Changing a nanobody against an AlpA family transcriptional regulator

The surface that this nanobody covered on the AlpA family transcriptional regulator from Tamilnaduibacter salinus was largely helical, bordered by strands and loops. It mixed positively charged arginines with greasy and aromatic side chains.

Target sequence: MLKETNTSPHDQTETFLRRHEVEKLTGLGRSTIYLWMRQGHFPRPFKIGPRAVAWKRSSIQAWMDQRGGAA

Starting nanobody sequence: QVQLVESGGGLVQSGDSLRLSCTASGRTSGIDIMGWYRQAPGKRRELVADIFRGGETFYADSVKGRFTISRDNTKDTVYLQMNSLKPEDTAVYYCNAFDEDLFKDYWGKGTQVTVSS

This is the structural model for those sequences.
Amino acid sequence: MLKETNTSPHDQTETFLRRHEVEKLTGLGRSTIYLWMRQGHFPRPFKIGPRAVAWKRSSIQAWMDQRGGAA
Amino acid sequence: QVQLVESGGGLVQSGDSLRLSCTASGRTSGIDIMGWYRQAPGKRRELVADIFRGGETFYADSVKGRFTISRDNTKDTVYLQMNSLKPEDTAVYYCNAFDEDLFKDYWGKGTQVTVSS
Repeated sequence: MLKETNTSPHDQTETFLRRHEVEKLTGLGRSTIYLWMRQGHFPRPFKIGPRAVAWKRSSIQAWMDQRGGAA
Repeated sequence: QVQLVESGGGLVQSGDSLRLSCTASGRTSGIDIMGWYRQAPGKRRELVADIFRGGETFYADSVKGRFTISRDNTKDTVYLQMNSLKPEDTAVYYCNAFDEDLFKDYWGKGTQVTVSS
């Protein structure tokens, strides 16, 4: 048996999410995202420009999967 | 490019109050979060309180109800009112500022708070 081609939708294409998109996806507010990130309990973003950061959707999805879902 | 200067530490008795202040200078326009951390001898530095530019606050459980963080955005200054101090509050208190645009933390040099029983 092949565990082959059966991937979840969140494994398909990498996208970059800005903070407001992370808020919508996770249900977390801005303050909570930053607080938990500073405490090591939430994924950290990477720089996409001199004054801009983004998260990989895969990182956010992995975090949500560990907690049992977004809601 | 941001400097933080704390003041207000000192030696007090258990049950006393102290008020810490910290003023940010330099390129402060991106500073969104200001707050206080503390480090007691032999321990890791821990969050005490944070305050966002819009006024939202967070407190460590060990200080809730006793400490109040506030902020004067016109002076780029954050305050920590510490009431009902306990010997367990003895630590060096560090001012912190977080620049959301640069994704960078700045730290003050710290101010000693010592609470004798």

All structures and outcomes described here were predicted by computer, and none was measured in a laboratory. Residues are numbered sequentially along each chain, not by an antibody scheme.

In the starting model, the target's R19, R30, S31, Y34, L35, M37 and R38 lay in helices, with P45 in a loop and V53 in a strand. The binder met them mainly through its three variable loops, CDR1, CDR2 and CDR3. Each trial was made from, and compared with, the best design up to that point, called the working design.

Trial 1 was E100->D + F103->I, both in the binder's CDR3. E100 had formed salt bridges with the target's R19 and R30 and had both touched and hydrogen bonded to Y34, while F103 had rested on M37, P45 and V53. The variant ranked lower, and the model could not place it reliably. Aspartate has a shorter reach than glutamate and isoleucine lacks a flat ring, so either change could have been responsible.

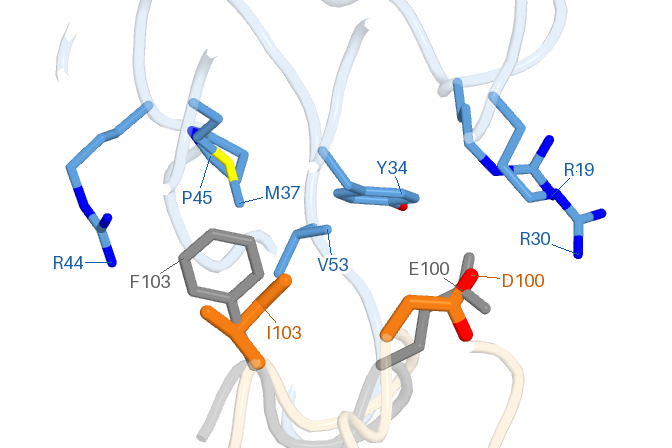
E100->D + F103->I near the target's R19, R30, Y34, M37, P45 and V53, with old side chains in gray, new ones in orange and target residues in blue. Throughout, dashed lines are the polar contacts of just the one model drawn; the text counts only contacts that most of the models share.

Trial 2 combined F52->L in CDR2 with E100->P. F52 had lain against the target's S31 and Y34, and E100 had engaged R19, R30 and Y34. The pair ranked about level with the working design and was not kept. L52 touched S31 and L35, while P100 stayed against Y34 without the salt bridges or hydrogen bond. Either those polar links were dispensable, or a gain at position 52 offset their loss.

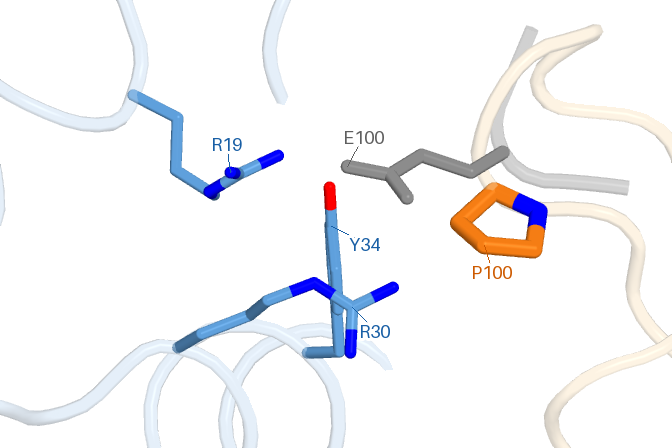
E100->P beside the target's R19, R30 and Y34.

In trial 3, D105->Y replaced a CDR3 aspartate that had made a salt bridge with the target's R38. This ranked lower, with no dependable binding arrangement. Tyrosine is bulky and neutral, so it probably made a poor substitute for a small acid facing a positive charge.

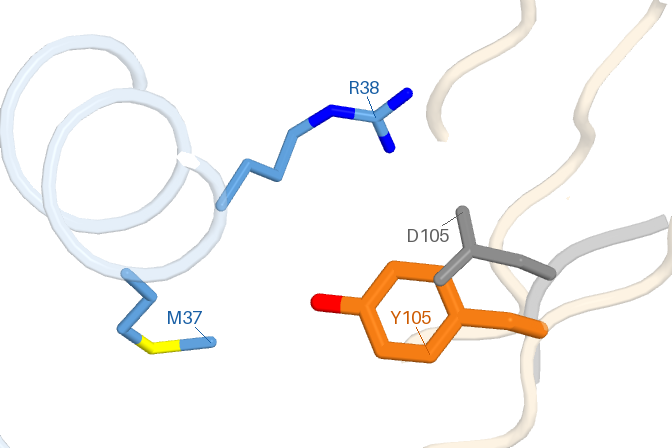
D105->Y beside the target's M37 and R38.

Trial 4 made I33->V + F103->Y. In CDR1, I33 had touched the target's Y34 and R38, while F103 had covered M37, P45 and V53. The ranking fell, and the binder's position became uncertain. Valine offers less greasy surface, and tyrosine brings a polar hydroxyl to a nonpolar patch, but the trial could not separate these effects.

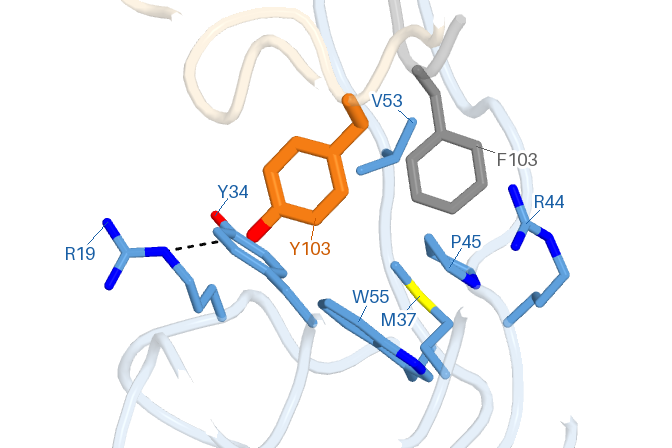
F103->Y among the target's Y34, M37, P45, V53 and W55.

Trial 5 paired F58->Y in CDR2 with N96->H in CDR3. F58 had leaned on the target's L35, and N96 had hydrogen bonded to R38. The result ranked lower and gave no trustworthy model of the complex. Histidine's ring may have fitted poorly beside R38, although the added hydroxyl at position 58 could also have mattered.

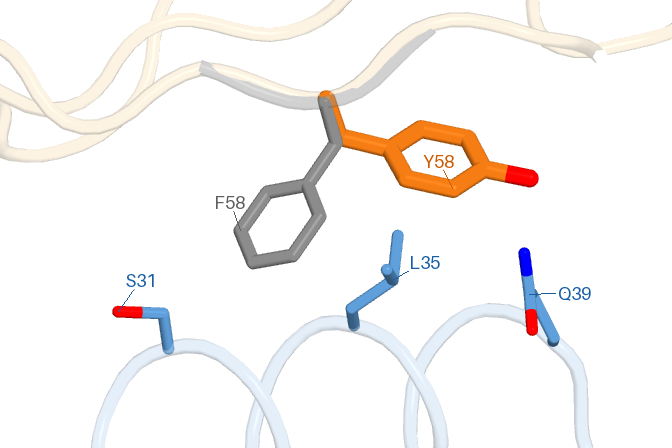
F58->Y, laid onto the earlier design's pose, near the target's S31, L35 and Q39.

Trial 6 changed the phenylalanine against the target's L35 on its own, with F58->W. It ranked higher and became the working design. W58 kept the contact with L35 and also reached Q39, while the binder's framework residue Y37 gained a hydrogen bond to the backbone of the target's R38. The larger ring system probably helped by covering more of the helix.

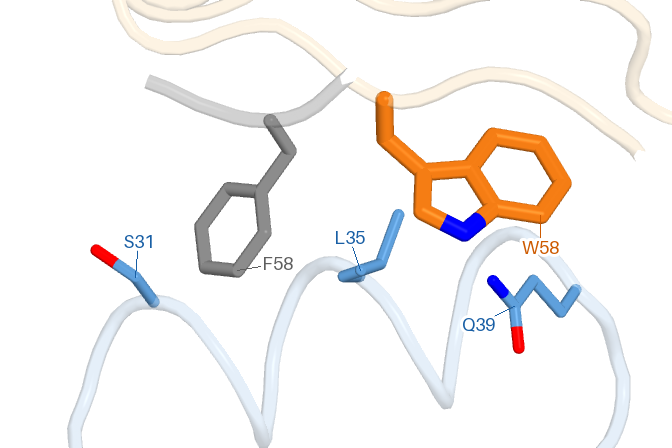
F58->W beside the target's S31, L35 and Q39.

Trial 7 was E100->Y + D101->Y in CDR3. E100 had been linked to the target's R19, R30 and Y34, whereas D101 had only grazed R51. The variant ranked lower and could not be positioned with confidence. Removing two acids near arginines may have hurt, but proline had been tolerated at position 100 in trial 2, so the added bulk or the change at 101 was also a plausible cause.

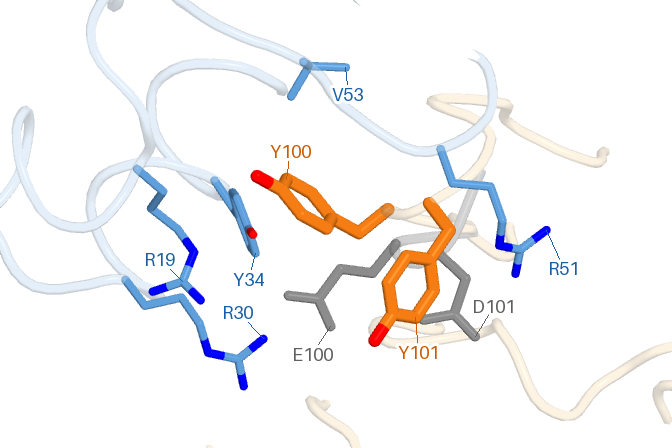
E100->Y + D101->Y near the target's R19, R30, Y34 and R51.

In trial 8, F52->V shrank a CDR2 side chain that by then touched only the target's S31. The design ranked higher, and V52 was carried forward with W58. The valine met L35, as the binder's I33 and D50 now did, and its D32 gained a hydrogen bond to S31. In exchange, W58 left L35, and the hydrogen bonds from Y37 to the target's R38 backbone and from E100 to Y34 disappeared. The smaller side chain seemed to let the binder settle differently around L35.

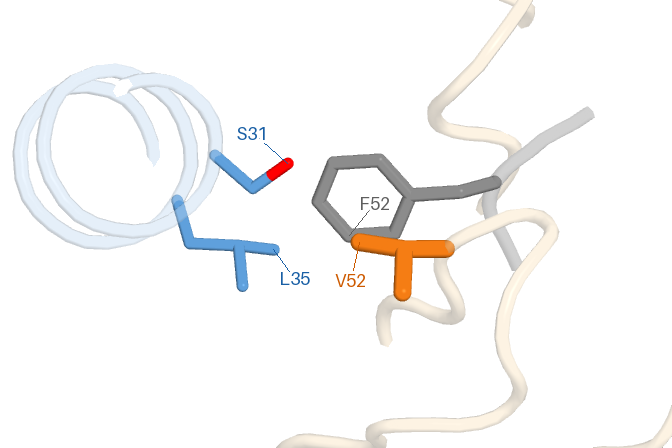
F52->V beside the target's S31 and L35.

Trial 9 made F103->W, enlarging a ring that in this working design lay against the target's Y34, M37, P45 and V53. It ranked far lower, and no reliable complex emerged. The larger ring may not have been accommodated by CDR3 as it then stood, but there were no contacts to confirm this.

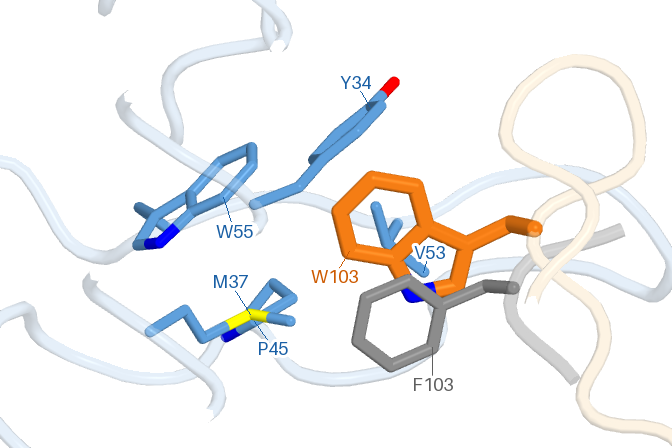
F103->W among the target's Y34, M37, P45, V53 and W55.

Trial 10 replaced the same phenylalanine, over the same patch, with F103->P. This too ranked far lower, leaving the binder's placement unresolved. Proline offers little reach and restricts the backbone, so it could have both uncovered the patch and bent the loop.

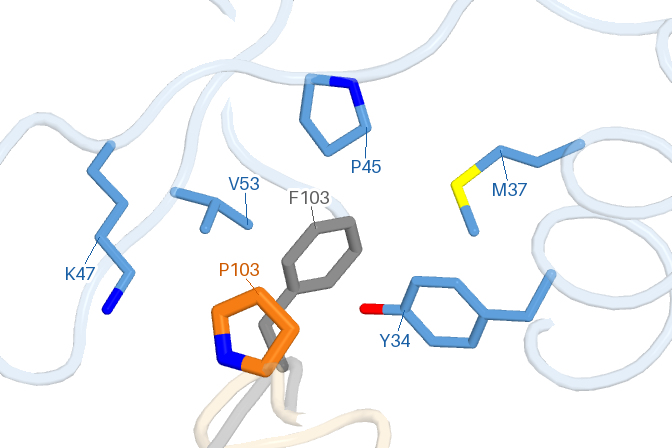
F103->P, laid onto the earlier design's pose, near the target's Y34, M37, P45 and V53.

Trial 11, F103->L, put a branched greasy side chain where the ring had met Y34, M37, P45 and V53. The ranking again dropped far below the working design, without a credible binding geometry. Being hydrophobic was apparently not enough, and the patch seemed to need a broad aromatic face.

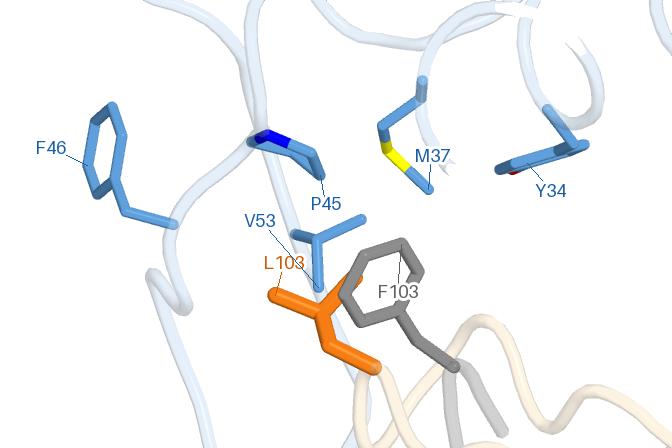
F103->L among the target's Y34, M37, P45 and V53.

In trial 12, N96->Y replaced the asparagine that hydrogen bonded to the target's R38. It ranked far lower, and the model found no convincing fit. Tyrosine can also form hydrogen bonds, but its hydroxyl sits at the end of a large ring that probably crowded the arginine.

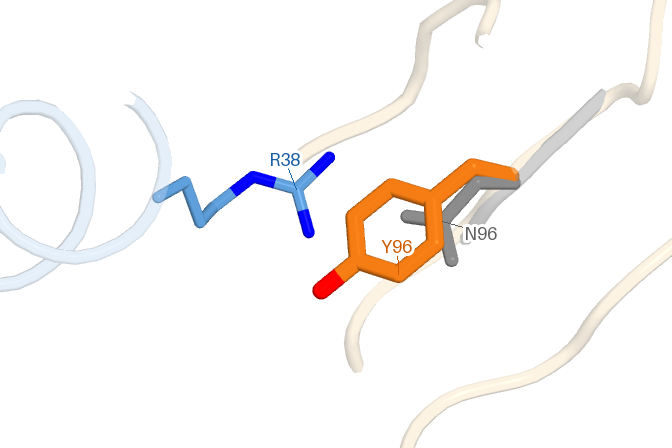
N96->Y, laid onto the earlier design's pose, beside the target's R38.

Trial 13 joined D32->E in CDR1 with L102->W in CDR3. D32 had been hydrogen bonding to the target's S31, and L102 had touched R51 in a target loop. Together they ranked higher, and both entered the working design. E32 formed a salt bridge with R30 and lay against Y34, W102 remained on R51, and the binder's E100 regained its hydrogen bond to Y34. The longer acid and the broader ring were both plausible contributors, and this trial could not divide the credit.

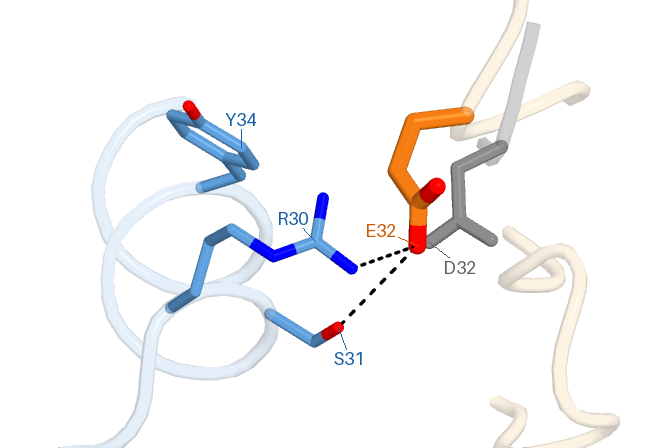
D32->E beside the target's R30, S31 and Y34.

Trial 14 returned to the binder's hydrogen bond with R38 through N96->R. The variant ranked lower. R96 touched the target's R38, bringing two positive charges close together in place of the hydrogen bond. Elsewhere, E32 gained packing against R30 and E100 a salt bridge with R19, but these did not make up the difference. Repulsion probably contributed, and size may have too, since every replacement tried at position 96 was larger than asparagine.

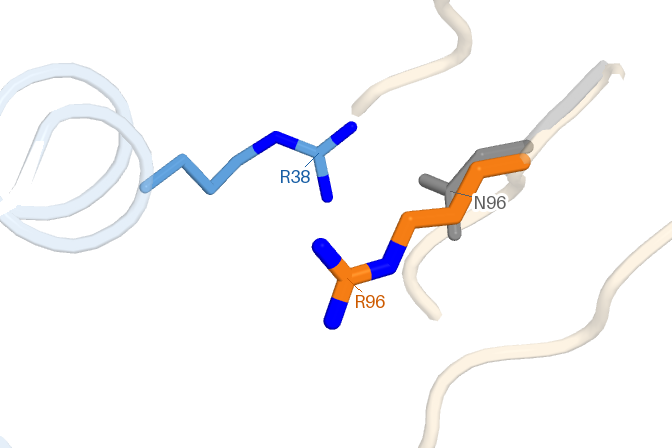
N96->R beside the target's R38.

Trial 15 was D50->T in CDR2, where the aspartate had touched the target's L35 and formed a salt bridge with R38. It ranked far lower, with no well-defined complex. Threonine is similar in size but uncharged, which suggested that R38 needed a negative partner here, as it had at position 105.

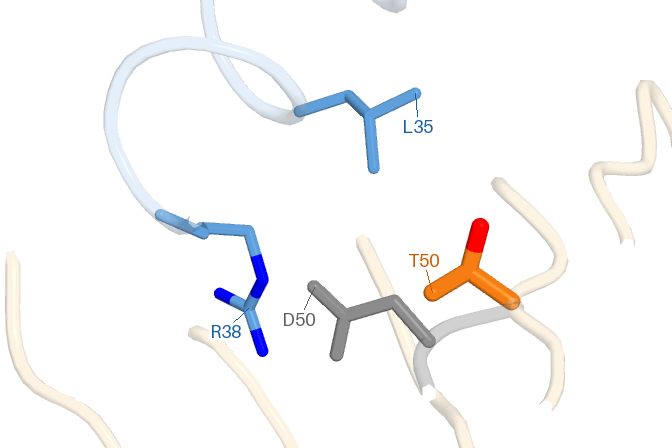
D50->T beside the target's L35 and R38.

Trial 16 repeated F103->W, now in a design carrying E32 and W102, where F103 had rested on the target's M37, P45 and V53. This time it ranked higher and was kept. W103 held those contacts and extended to Y34 and W55, while E100 gained a salt bridge with R19. The larger ring appeared to cover the patch more fully. Only positions 32 and 102 differed from trial 9, so one or both may have positioned CDR3 to accept it.

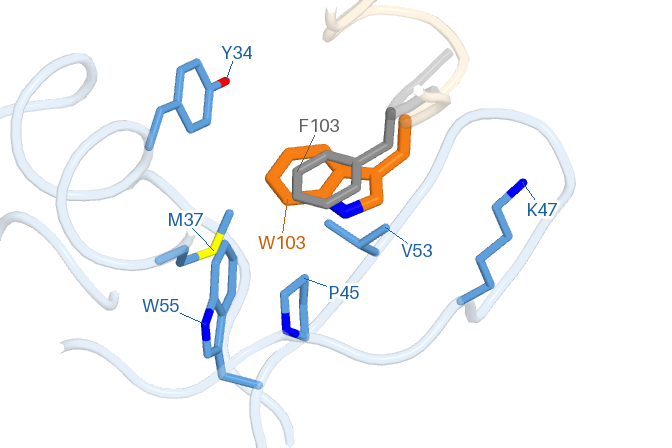
F103->W among the target's Y34, M37, P45, K47, V53 and W55.

Trial 17 restored an original residue with W102->L. W102 had by then been lying against the target's P50 and R51 and making a backbone hydrogen bond with K47. The reversal ranked lower, so the tryptophan stayed. L102 retained only the contact with R51. This isolated a benefit of W102 in this design, probably because its broad ring braced CDR3 against the target's loop.

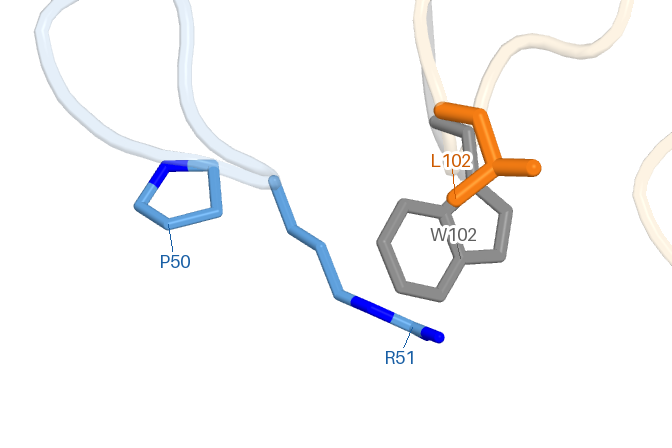
W102->L beside the target's P50 and R51.

The best design overall came from trial 16 and carried D32->E + F52->V + F58->W + L102->W + F103->W. It ranked far higher than the starting nanobody, and its interface was predicted with confidence.

Final nanobody sequence: QVQLVESGGGLVQSGDSLRLSCTASGRTSGIEIMGWYRQAPGKRRELVADIVRGGETWYADSVKGRFTISRDNTKDTVYLQMNSLKPEDTAVYYCNAFDEDWWKDYWGKGTQVTVSS

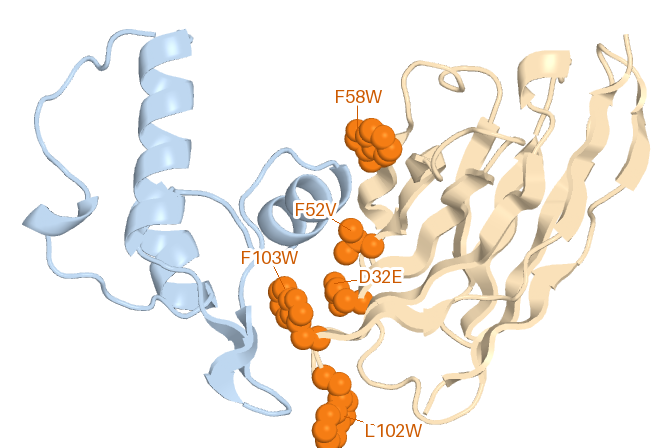
The whole final complex, with the target in pale blue, the binder in pale orange and side chains that differ from the start as orange spheres.

Against this target, the predictions favored surrounding its R38 with small acidic and polar partners: aspartates at binder positions 50 and 105 and asparagine at 96. They disfavored removing either acid, or putting a bulky or positive side chain at 96. Glutamates at binder positions 32 and 100 faced the target's R30, with E100 also reaching R19, although neither was tested alone and E100 could be replaced in one pairing without net loss.

The predictions also favored a large aromatic side chain at binder position 103, over the target's Y34, M37, P45, V53 and W55, and disfavored leucine or proline there. Tryptophan was preferred only once E32 and W102 were present, so a mutation rejected in one design could be worth retesting in another. Along the target's helix, the favored binder had a compact valine at 52 beside L35 and a tryptophan at 58 reaching Q39, and at the target's loop it had a tryptophan at 102 against P50 and R51.